Biochemist: The target is a HicA family toxin from a type II toxin-antitoxin system, and the binder is a nanobody.

Target sequence: MKVPRNISGNDLISYLISIGFQKVRQTGSHVRLELVVHGELFGITVPLHDPLKVGTLSNIIKDVAQKTGKDWMKIIEEL

Starting nanobody: EVQLVESGGGLVQPGGSLRLSCAASGFTFSRHHMSWVRQAPGKGLEWIGTIAILGFYEYNPSLKSLVTISRDNSKNTLYLQMNSLRAEDTATYYCAADEDGDGPSDIDGFDYWGQGTTVTVSS

This is the structural model for those sequences.
């Protein structure tokens, strides 16, 4: 599988909004997003770096996949 | 106990190639971002590259033509292939691991470090 390169924080935020997350606040260079999943609040913070460090990006993708039940390979394809 | 043990260092001629290994134990290797970092004599630490989880990777742009990083999760081993070595590549080479979380691509965020293996590039 090919993984995307040069994904920015804004790119990731746009994607997360497209799958139902809501941007709830920004503190400096960090944006907090939230999604309600089965009645539970799931929140994540995305730094506004361009590009995101690959560790940060991959950790966020893993966490989103785990909490939403979405296949992380599908998430990578949709970025 | 977490252990990272580098090996494969030694003396190599300019223009030569060398493959370093990092054997990992004491943690779930496949869930950690793995990196190589080097330190030339009298210099600071220089990040070489990272193989992150989920198949992501990143290299230091100034080194990416000289190095290839790979990991074998079945053997808990990280590799660094270096080609066309120069005297300025003389350094101690460290592997490092970052726990599943906000993984850095710089040296300040690593949870575990190896002891290093020394590479000397000299005629």
């Amino acid at each position: 599988m090919k993984v995307p390169r040069n994904i920015s924080g804004n790119d990731l935020i746009s994607y997360l909004i497209s799958i139902g997350f809501q941007k709830v606040r920004q503190t400096g260079s960090h944006v907090r997003l939230e999604l309600v999943v089965h009645g539970e609040l799931f929140g994540i913070t995305v730094p506004l770096h361009d590009p995101l460090k690959v560790g940060t990006l991959s950790n966020i993708i893993k966490d989103v996949a785990q909490k939403t039940g979405k296949d992380w390979m599908k998430i990578i394809e949709e970025l | 106990e977490v252990q990272l043990v580098e090996s494969g260092g030694g003396l190599v001629q300019p223009g030569g190639s060398l493959r370093l290994s990092c054997a990992a134990s004491g943690f779930t290797f496949s869930r950690h971002h793995m990196s190589w970092v080097r330190q030339a004599p009298g210099k600071g630490l220089e990040w070489i590259g990272t193989i992150a989880i989920l198949g992501f990777y990143e290299y230091n742009p100034s080194l990416k033509s000289l190095v290839t990083i790979s990991r074998d999760n079945s053997k808990n081993t990280l590799y660094l292939q270096m080609n066309s070595l120069r005297a300025e590549d003389t350094a101690t080479y460290y592997c490092a691991a970052d726990e599943d979380g906000d993984g850095p691509s710089d040296i300040d965020g690593f949870d575990y470090w190896g002891q290093g293996t020394t590479v000397t590039v000299s005629s």

Which part of the toxin is involved?

Structural biologist: A mostly helical patch spanning target Val54 to Lys62, together with Trp72 and Ile76 and the loop residues Val3, Pro4, Arg5 and Lys53. At the start, the binder's CDR2 loop lays Ile53, Leu54 and Phe56 against it, while CDR1 and CDR3 add hydrogen bonds. Numbering runs sequentially along each chain, with no antibody scheme. All the structures and binding outcomes here are computed predictions rather than measurements.

Biochemist: Each step builds on the running best, initially the starting design. Is the Leu54Lys variant predicted to bind more strongly?

Structural biologist: No, it is predicted to bind far more weakly, so leucine stays. Binder Leu54 rests against target Ser58, Ile61, Lys62 and Trp72, and with lysine there is no reliable placement of the nanobody. A positive charge probably fits poorly among nonpolar side chains and beside the target's own lysine.

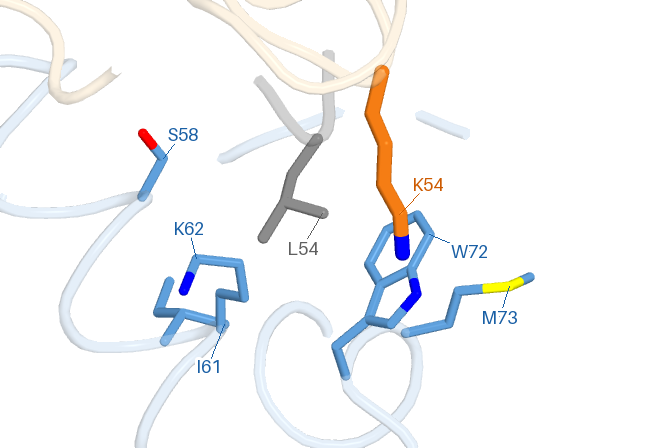
Leu54Lys laid onto the earlier pose, with the old side chain gray, the new one orange, and target Ser58, Ile61, Lys62, Trp72 and Met73 blue. The close-ups each come from a single predicted structure, whose polar contacts are dashed; a bond that most other predictions lack is treated as absent in the text.

Biochemist: Does His32Tyr, in CDR1, tend to improve or spoil binding?

Structural biologist: It improves predicted binding and becomes the running best. Neither histidine nor tyrosine touches the target consistently, so direct contact does not explain the gain. The neighboring binder His33 acquires a hydrogen bond to the backbone of target Gly55, which may mean that tyrosine helps position the loop.

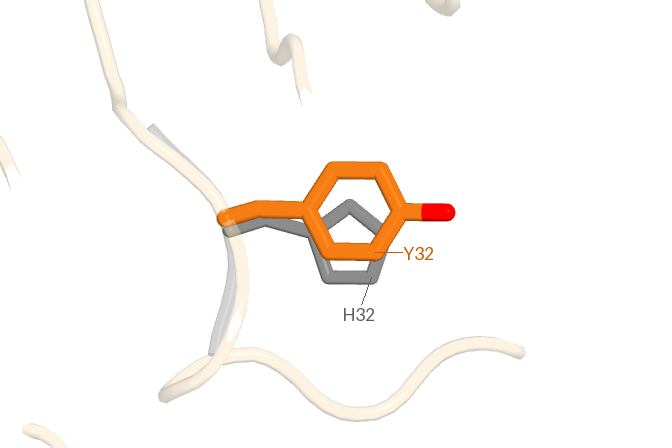
His32Tyr, with no target residue near enough to be drawn.

Biochemist: Does binding survive Tyr57Val intact?

Structural biologist: No, it is predicted to weaken, and tyrosine stays. This CDR2 residue lies against target Val3, whereas valine only grazes target Val54. Binder Leu54 also loses its contact with target Lys62. The short, branched side chain seems to lack the reach of the ring.

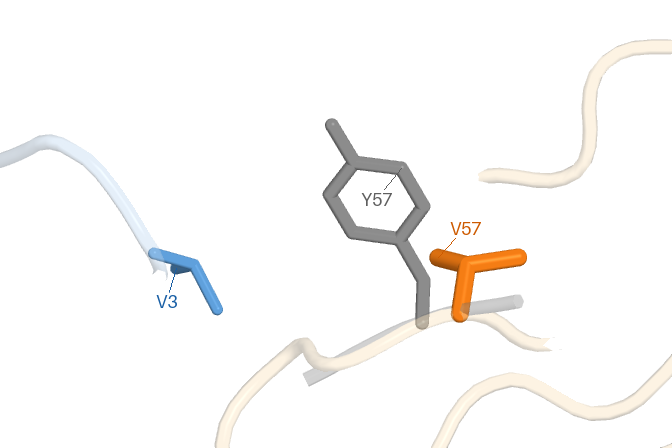
Tyr57Val, shown with target Val3.

Biochemist: Does Ile53Val, also in CDR2, disrupt association with the target?

Structural biologist: Yes, modelled association is severely disrupted, so isoleucine is kept. In the running best, binder Ile53 sits against target Ser58, Asn59 and Lys62, but the valine variant finds no convincing binding position. Valine is just one carbon smaller, which suggests that a close fit against this helix matters even where its residues are polar.

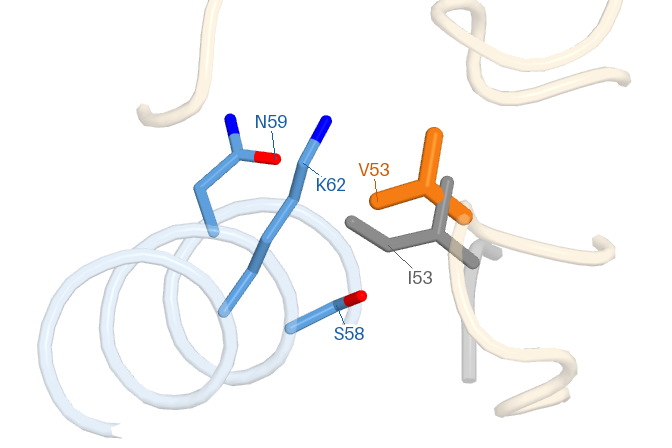
Ile53Val beside target Ser58, Asn59 and Lys62.

Biochemist: Does the nanobody bind better with His33Met and Glu58Val together?

Structural biologist: No, the prediction is far worse, and neither is carried forward. Binder His33 touches target Gly55 and hydrogen-bonds to its backbone and to target Asn59. Binder Glu58, in CDR2, leans on target Val54. With both replaced, the arrangement of the complex becomes uncertain. Methionine cannot reproduce histidine's hydrogen bonding, a plausible cause, but this step cannot separate the two substitutions.

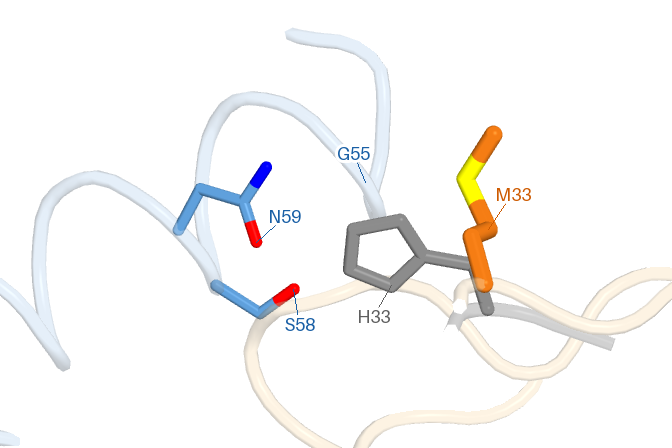
His33Met laid onto the earlier pose, near target Gly55, Ser58 and Asn59.

Biochemist: Is Phe56Thr predicted to strengthen or weaken binding?

Structural biologist: To weaken it greatly, so the running best stands. The ring of binder Phe56 nestles among target Val3, Pro4, Val54, Leu57, Ser58, Ile61 and Ile76, a largely hydrophobic pocket. Threonine yields no dependable pose. Being small and partly polar, it presumably leaves much of that pocket empty.

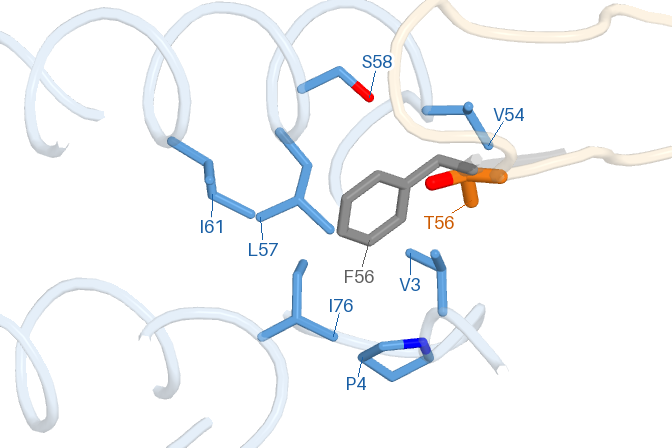
Phe56Thr among target Val3, Pro4, Val54, Leu57, Ser58, Ile61 and Ile76.

Biochemist: Is the variant with Leu54His and Tyr57Lys predicted to bind more strongly?

Structural biologist: No, it is expected to bind far more weakly, and both are dropped. Leucine's contacts around target Ile61 and Trp72, and tyrosine's with target Val3, give way to a poorly defined complex. Both replacements are more polar and may suit those surfaces badly, though I cannot apportion the loss between them.

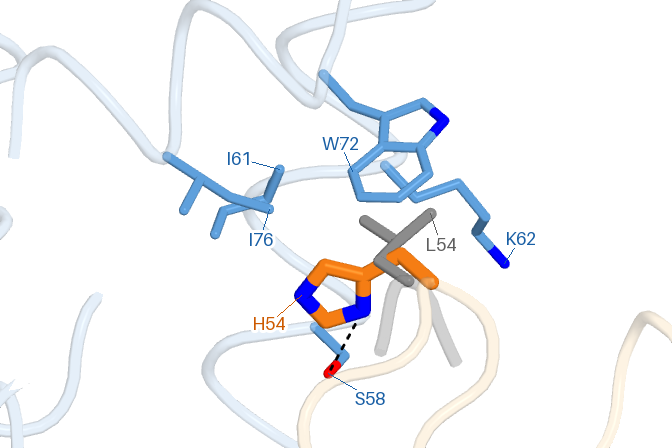
Leu54His with target Ser58, Ile61, Lys62, Trp72 and Ile76.

Biochemist: Tell me whether His33Tyr tends to improve or spoil binding.

Structural biologist: It spoils predicted binding badly, so histidine remains. The variant has no trustworthy pose. Binder His33 lies close against target Gly55 while bonding to target Asn59, and the longer tyrosine probably cannot place its hydroxyl where histidine places a ring nitrogen.

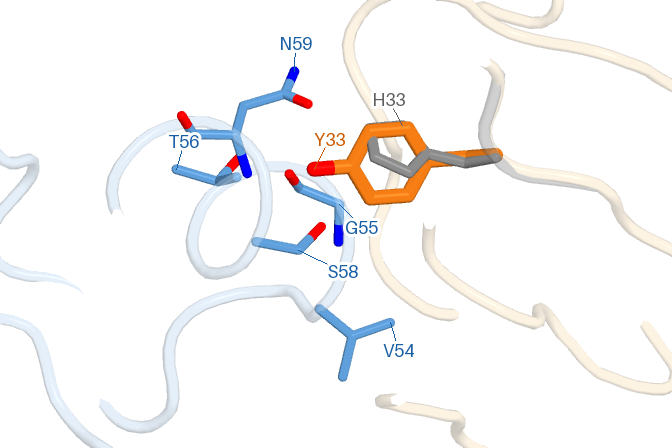
His33Tyr laid onto the earlier pose, with target Val54, Gly55, Thr56, Ser58 and Asn59.

Biochemist: Does binding survive His33Phe intact?

Structural biologist: No, computed binding weakens sharply, and the running best is unchanged. Again the nanobody cannot be placed with confidence, so tyrosine's hydroxyl is unlikely to be the whole problem. Target Gly55 and Asn59 seem to call for a compact ring that can hydrogen-bond, and phenylalanine is both larger and nonpolar.

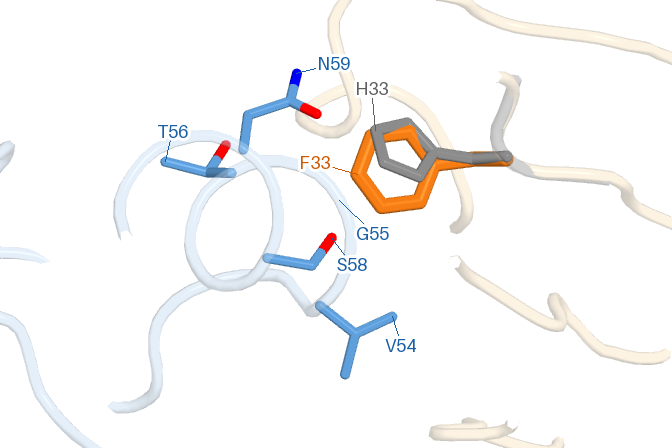
His33Phe laid onto the earlier pose, with target Val54, Gly55, Thr56, Ser58 and Asn59.

Biochemist: Does Phe56Val disrupt association?

Structural biologist: Yes, it is predicted to disrupt it severely, and phenylalanine stays. No clear pose replaces the ring's packing around target Leu57, Ile61 and Ile76. Valine resembles threonine in shape but is wholly nonpolar, so hydrophobicity alone appears insufficient. The pocket probably needs the ring's size as well.

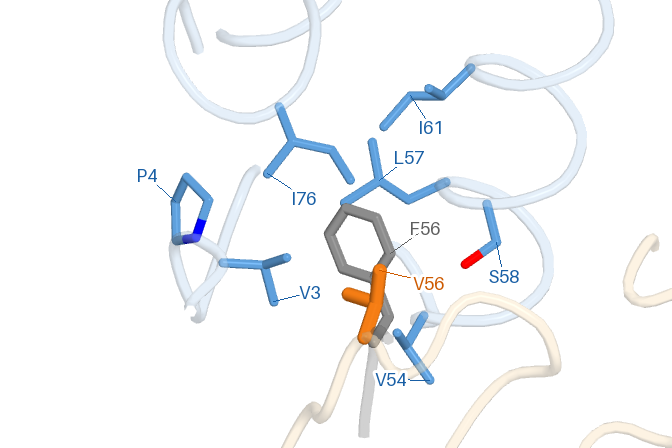
Phe56Val among target Val3, Pro4, Val54, Leu57, Ser58, Ile61 and Ile76.

Biochemist: In CDR3, do Gly101Thr and Asp106Trp together make the nanobody bind better?

Structural biologist: No, predicted binding is about the same, so neither is adopted. Binder Gly101 makes a backbone hydrogen bond to target Thr56. Threonine keeps it, adds bonds to target Thr56 and Lys53, and touches target Gly55. Binder Asp106 only brushes target Lys53, while tryptophan lies across Lys53 and Val54. The backbone of binder Gly103 also bonds to that lysine. These extra contacts bring no evident benefit, perhaps because burying polar groups and constraining the loop carry their own costs.

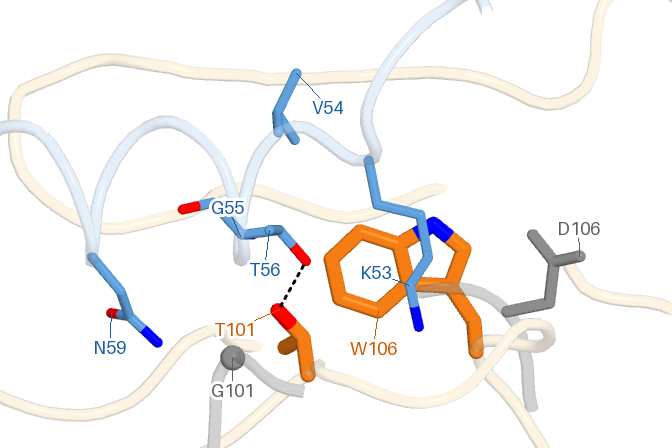
Gly101Thr and Asp106Trp with target Lys53, Val54, Gly55, Thr56 and Asn59.

Biochemist: Is Gly103Asp, in the same loop, predicted to strengthen or weaken binding?

Structural biologist: Predicted to strengthen it, and it joins Tyr32 in the running best. Glycine has no lasting contact, whereas aspartate settles against target Lys53. Binder Glu58 gains a salt bridge to that lysine, and the backbones of binder Gly101 and Asp102 gain hydrogen bonds to target Asn59 and the Gly55 backbone, respectively. In exchange, binder His33 lets go of target Gly55, and binder Ala52 eases off target Val54. A negative charge near the lysine and a better seated CDR3 plausibly outweigh those losses.

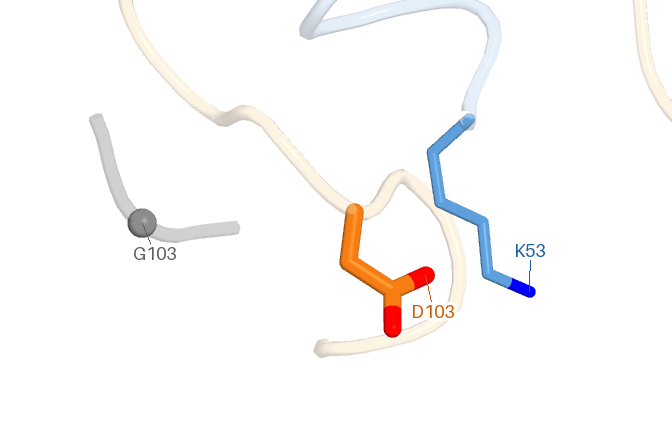
Gly103Asp beside target Lys53, with the old binder laid onto the new pose.

Biochemist: Is the variant with Arg31Asp and Tyr57Trp predicted to bind more strongly?

Structural biologist: Yes, it is expected to bind more strongly, and both enter the running best. In CDR1, Arg31 has no stable partner on the target, while aspartate forms a salt bridge with target Lys62. Binder Tyr57 by now touches and hydrogen-bonds to target Arg5; tryptophan also lies against it and bonds through its own backbone. The salt bridge to target Lys53 passes from binder Glu58 to Asp103, and binder Phe56 loses touch with target Val54. Charge pairing and a broader ring could each help, but neither substitution is tested alone.

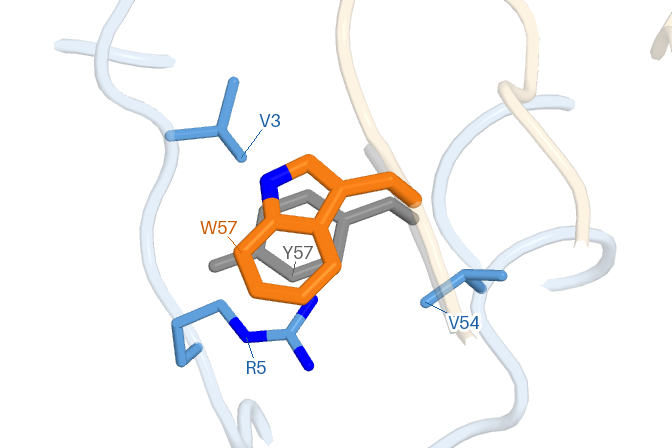
Tyr57Trp with target Val3, Arg5 and Val54.

Biochemist: Does Asp102Leu, in CDR3, tend to improve or spoil binding?

Structural biologist: It spoils modelled binding, so aspartate is retained. Binder Asp102 rests on target Thr56 and makes backbone-to-backbone hydrogen bonds with Gly55 and Thr56. Leucine holds no steady contact. Binder Gly101 also loses its bond to target Asn59, and binder Pro104 leaves target Val54, although binder His33, Ala52 and Leu54 regain some packing. Since leucine has the same backbone atoms, I infer that the aspartate side chain supports the loop shape those bonds require.

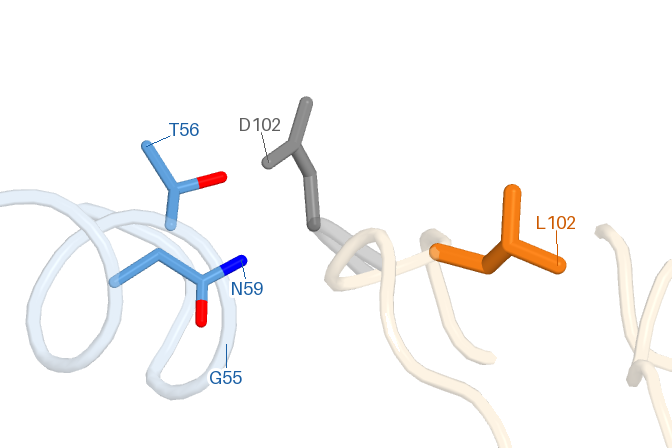
Asp102Leu with target Gly55, Thr56 and Asn59.

Biochemist: Does binding survive Ala52Phe, in CDR2, intact?

Structural biologist: No, it is predicted to weaken greatly, and alanine stays. Alanine only skims target Val54 and Ser58, while phenylalanine presses on Val54 and Gly55. Binder Ser30, Ile53 and Leu54 pick up contacts, but Leu54 loses target Lys62, and binder Phe56 loses target Leu57 and Ser58. The added bulk may lever Phe56 partly out of its pocket.

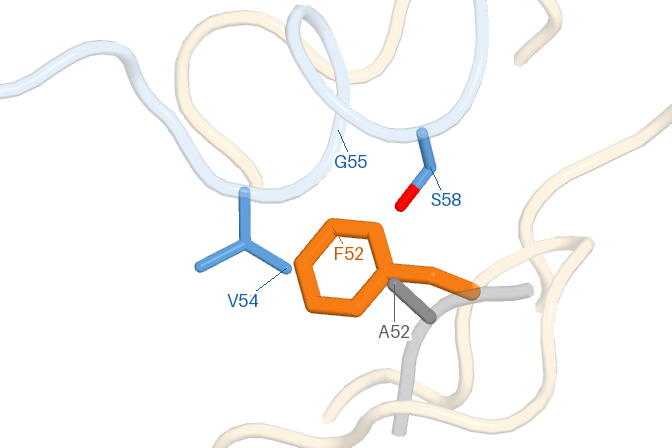
Ala52Phe with target Val54, Gly55 and Ser58.

Biochemist: Does Leu54Asp disrupt association?

Structural biologist: Yes, computed association is badly disrupted, so leucine is kept. It lies against target Ile61, Lys62 and Trp72, whereas the aspartate variant has no credible placement. Aspartate might seem a partner for that lysine, but both charges fare poorly at this position, suggesting that nonpolar packing is what counts.

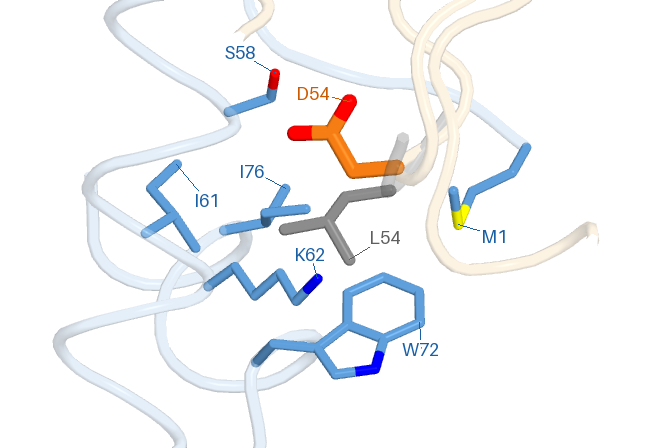
Leu54Asp laid onto the earlier pose, with target residues including Ile61, Lys62 and Trp72.

Biochemist: Does the nanobody bind better with Glu58Phe?

Structural biologist: No, far worse in the prediction, and glutamate remains. Binder Glu58 now makes only glancing contact with target Val54, yet phenylalanine leaves the complex unresolved. That contact does not explain so large a loss. Crowding, or removing a negative charge near target Arg5 and Lys53, is a possible cause.

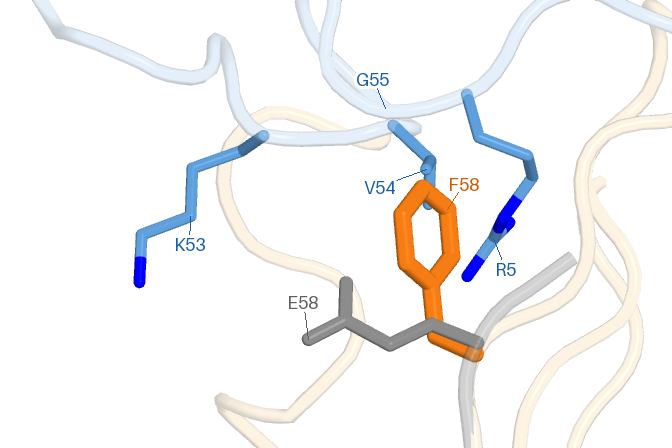
Glu58Phe laid onto the earlier pose, with target Arg5, Lys53, Val54 and Gly55.

Biochemist: On the present running best, is His33Tyr predicted to strengthen or weaken binding?

Structural biologist: Predicted to weaken it greatly, as before, so histidine stays. Binder His33 here keeps just its hydrogen bond to target Asn59, and tyrosine again gives no reliable pose. The changes elsewhere apparently do nothing to accommodate the larger ring.

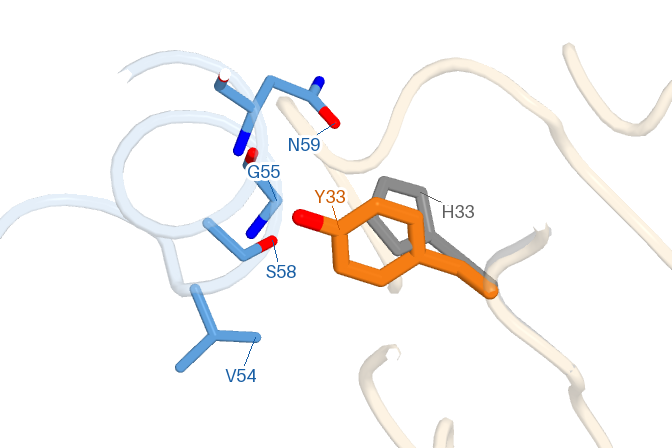
His33Tyr laid onto the earlier pose, with target Val54, Gly55, Ser58 and Asn59.

Biochemist: Which design ranks best overall?

Structural biologist: The one carrying Arg31Asp, His32Tyr, Tyr57Trp and Gly103Asp. Its predicted binding is far better than the starting design's, and its interface is modelled with confidence.

Its sequence: EVQLVESGGGLVQPGGSLRLSCAASGFTFSDYHMSWVRQAPGKGLEWIGTIAILGFWEYNPSLKSLVTISRDNSKNTLYLQMNSLRAEDTATYYCAADEDGDDPSDIDGFDYWGQGTTVTVSS

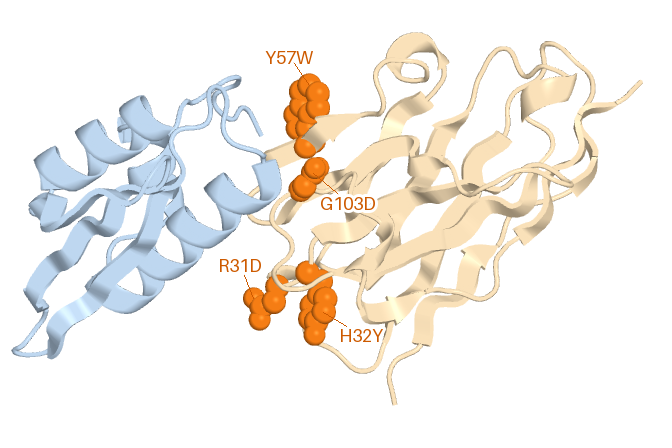
The whole final complex, with the target pale blue, the binder pale orange and the side chains that differ from the start as orange spheres.

Biochemist: What does this target want from a binder?

Structural biologist: The predictions favor a closely fitted hydrophobic core in CDR2. That means a large ring, binder Phe56, in the pocket lined by target Val3, Pro4, Leu57, Ile61 and Ile76. Alongside it, binder Leu54 covers target Ile61 and Trp72, and binder Ile53 meets target Ser58 and Lys62.

Around that core they favor specific polar pairings: binder His33 with target Asn59, and the CDR3 backbone from Asp100 to Asp102 with target Gly55, Thr56 and Asn59. Acidic side chains suit the flanking lysines, binder Asp103 facing target Lys53 and binder Asp31 facing target Lys62, while binder Trp57 lies on target Arg5. The support for Asp31 and Trp57 applies only to the pair. Binder Tyr32 seems to help indirectly.

On the binder, the predictions argue against shrinking Ile53 or Phe56, putting a charge at position 54, replacing His33, exchanging Asp102 for leucine, or adding a bulky ring at 52 or 58. They favor additions at the rim that leave the hydrophobic core seated, and extra contacts alone do not guarantee a gain.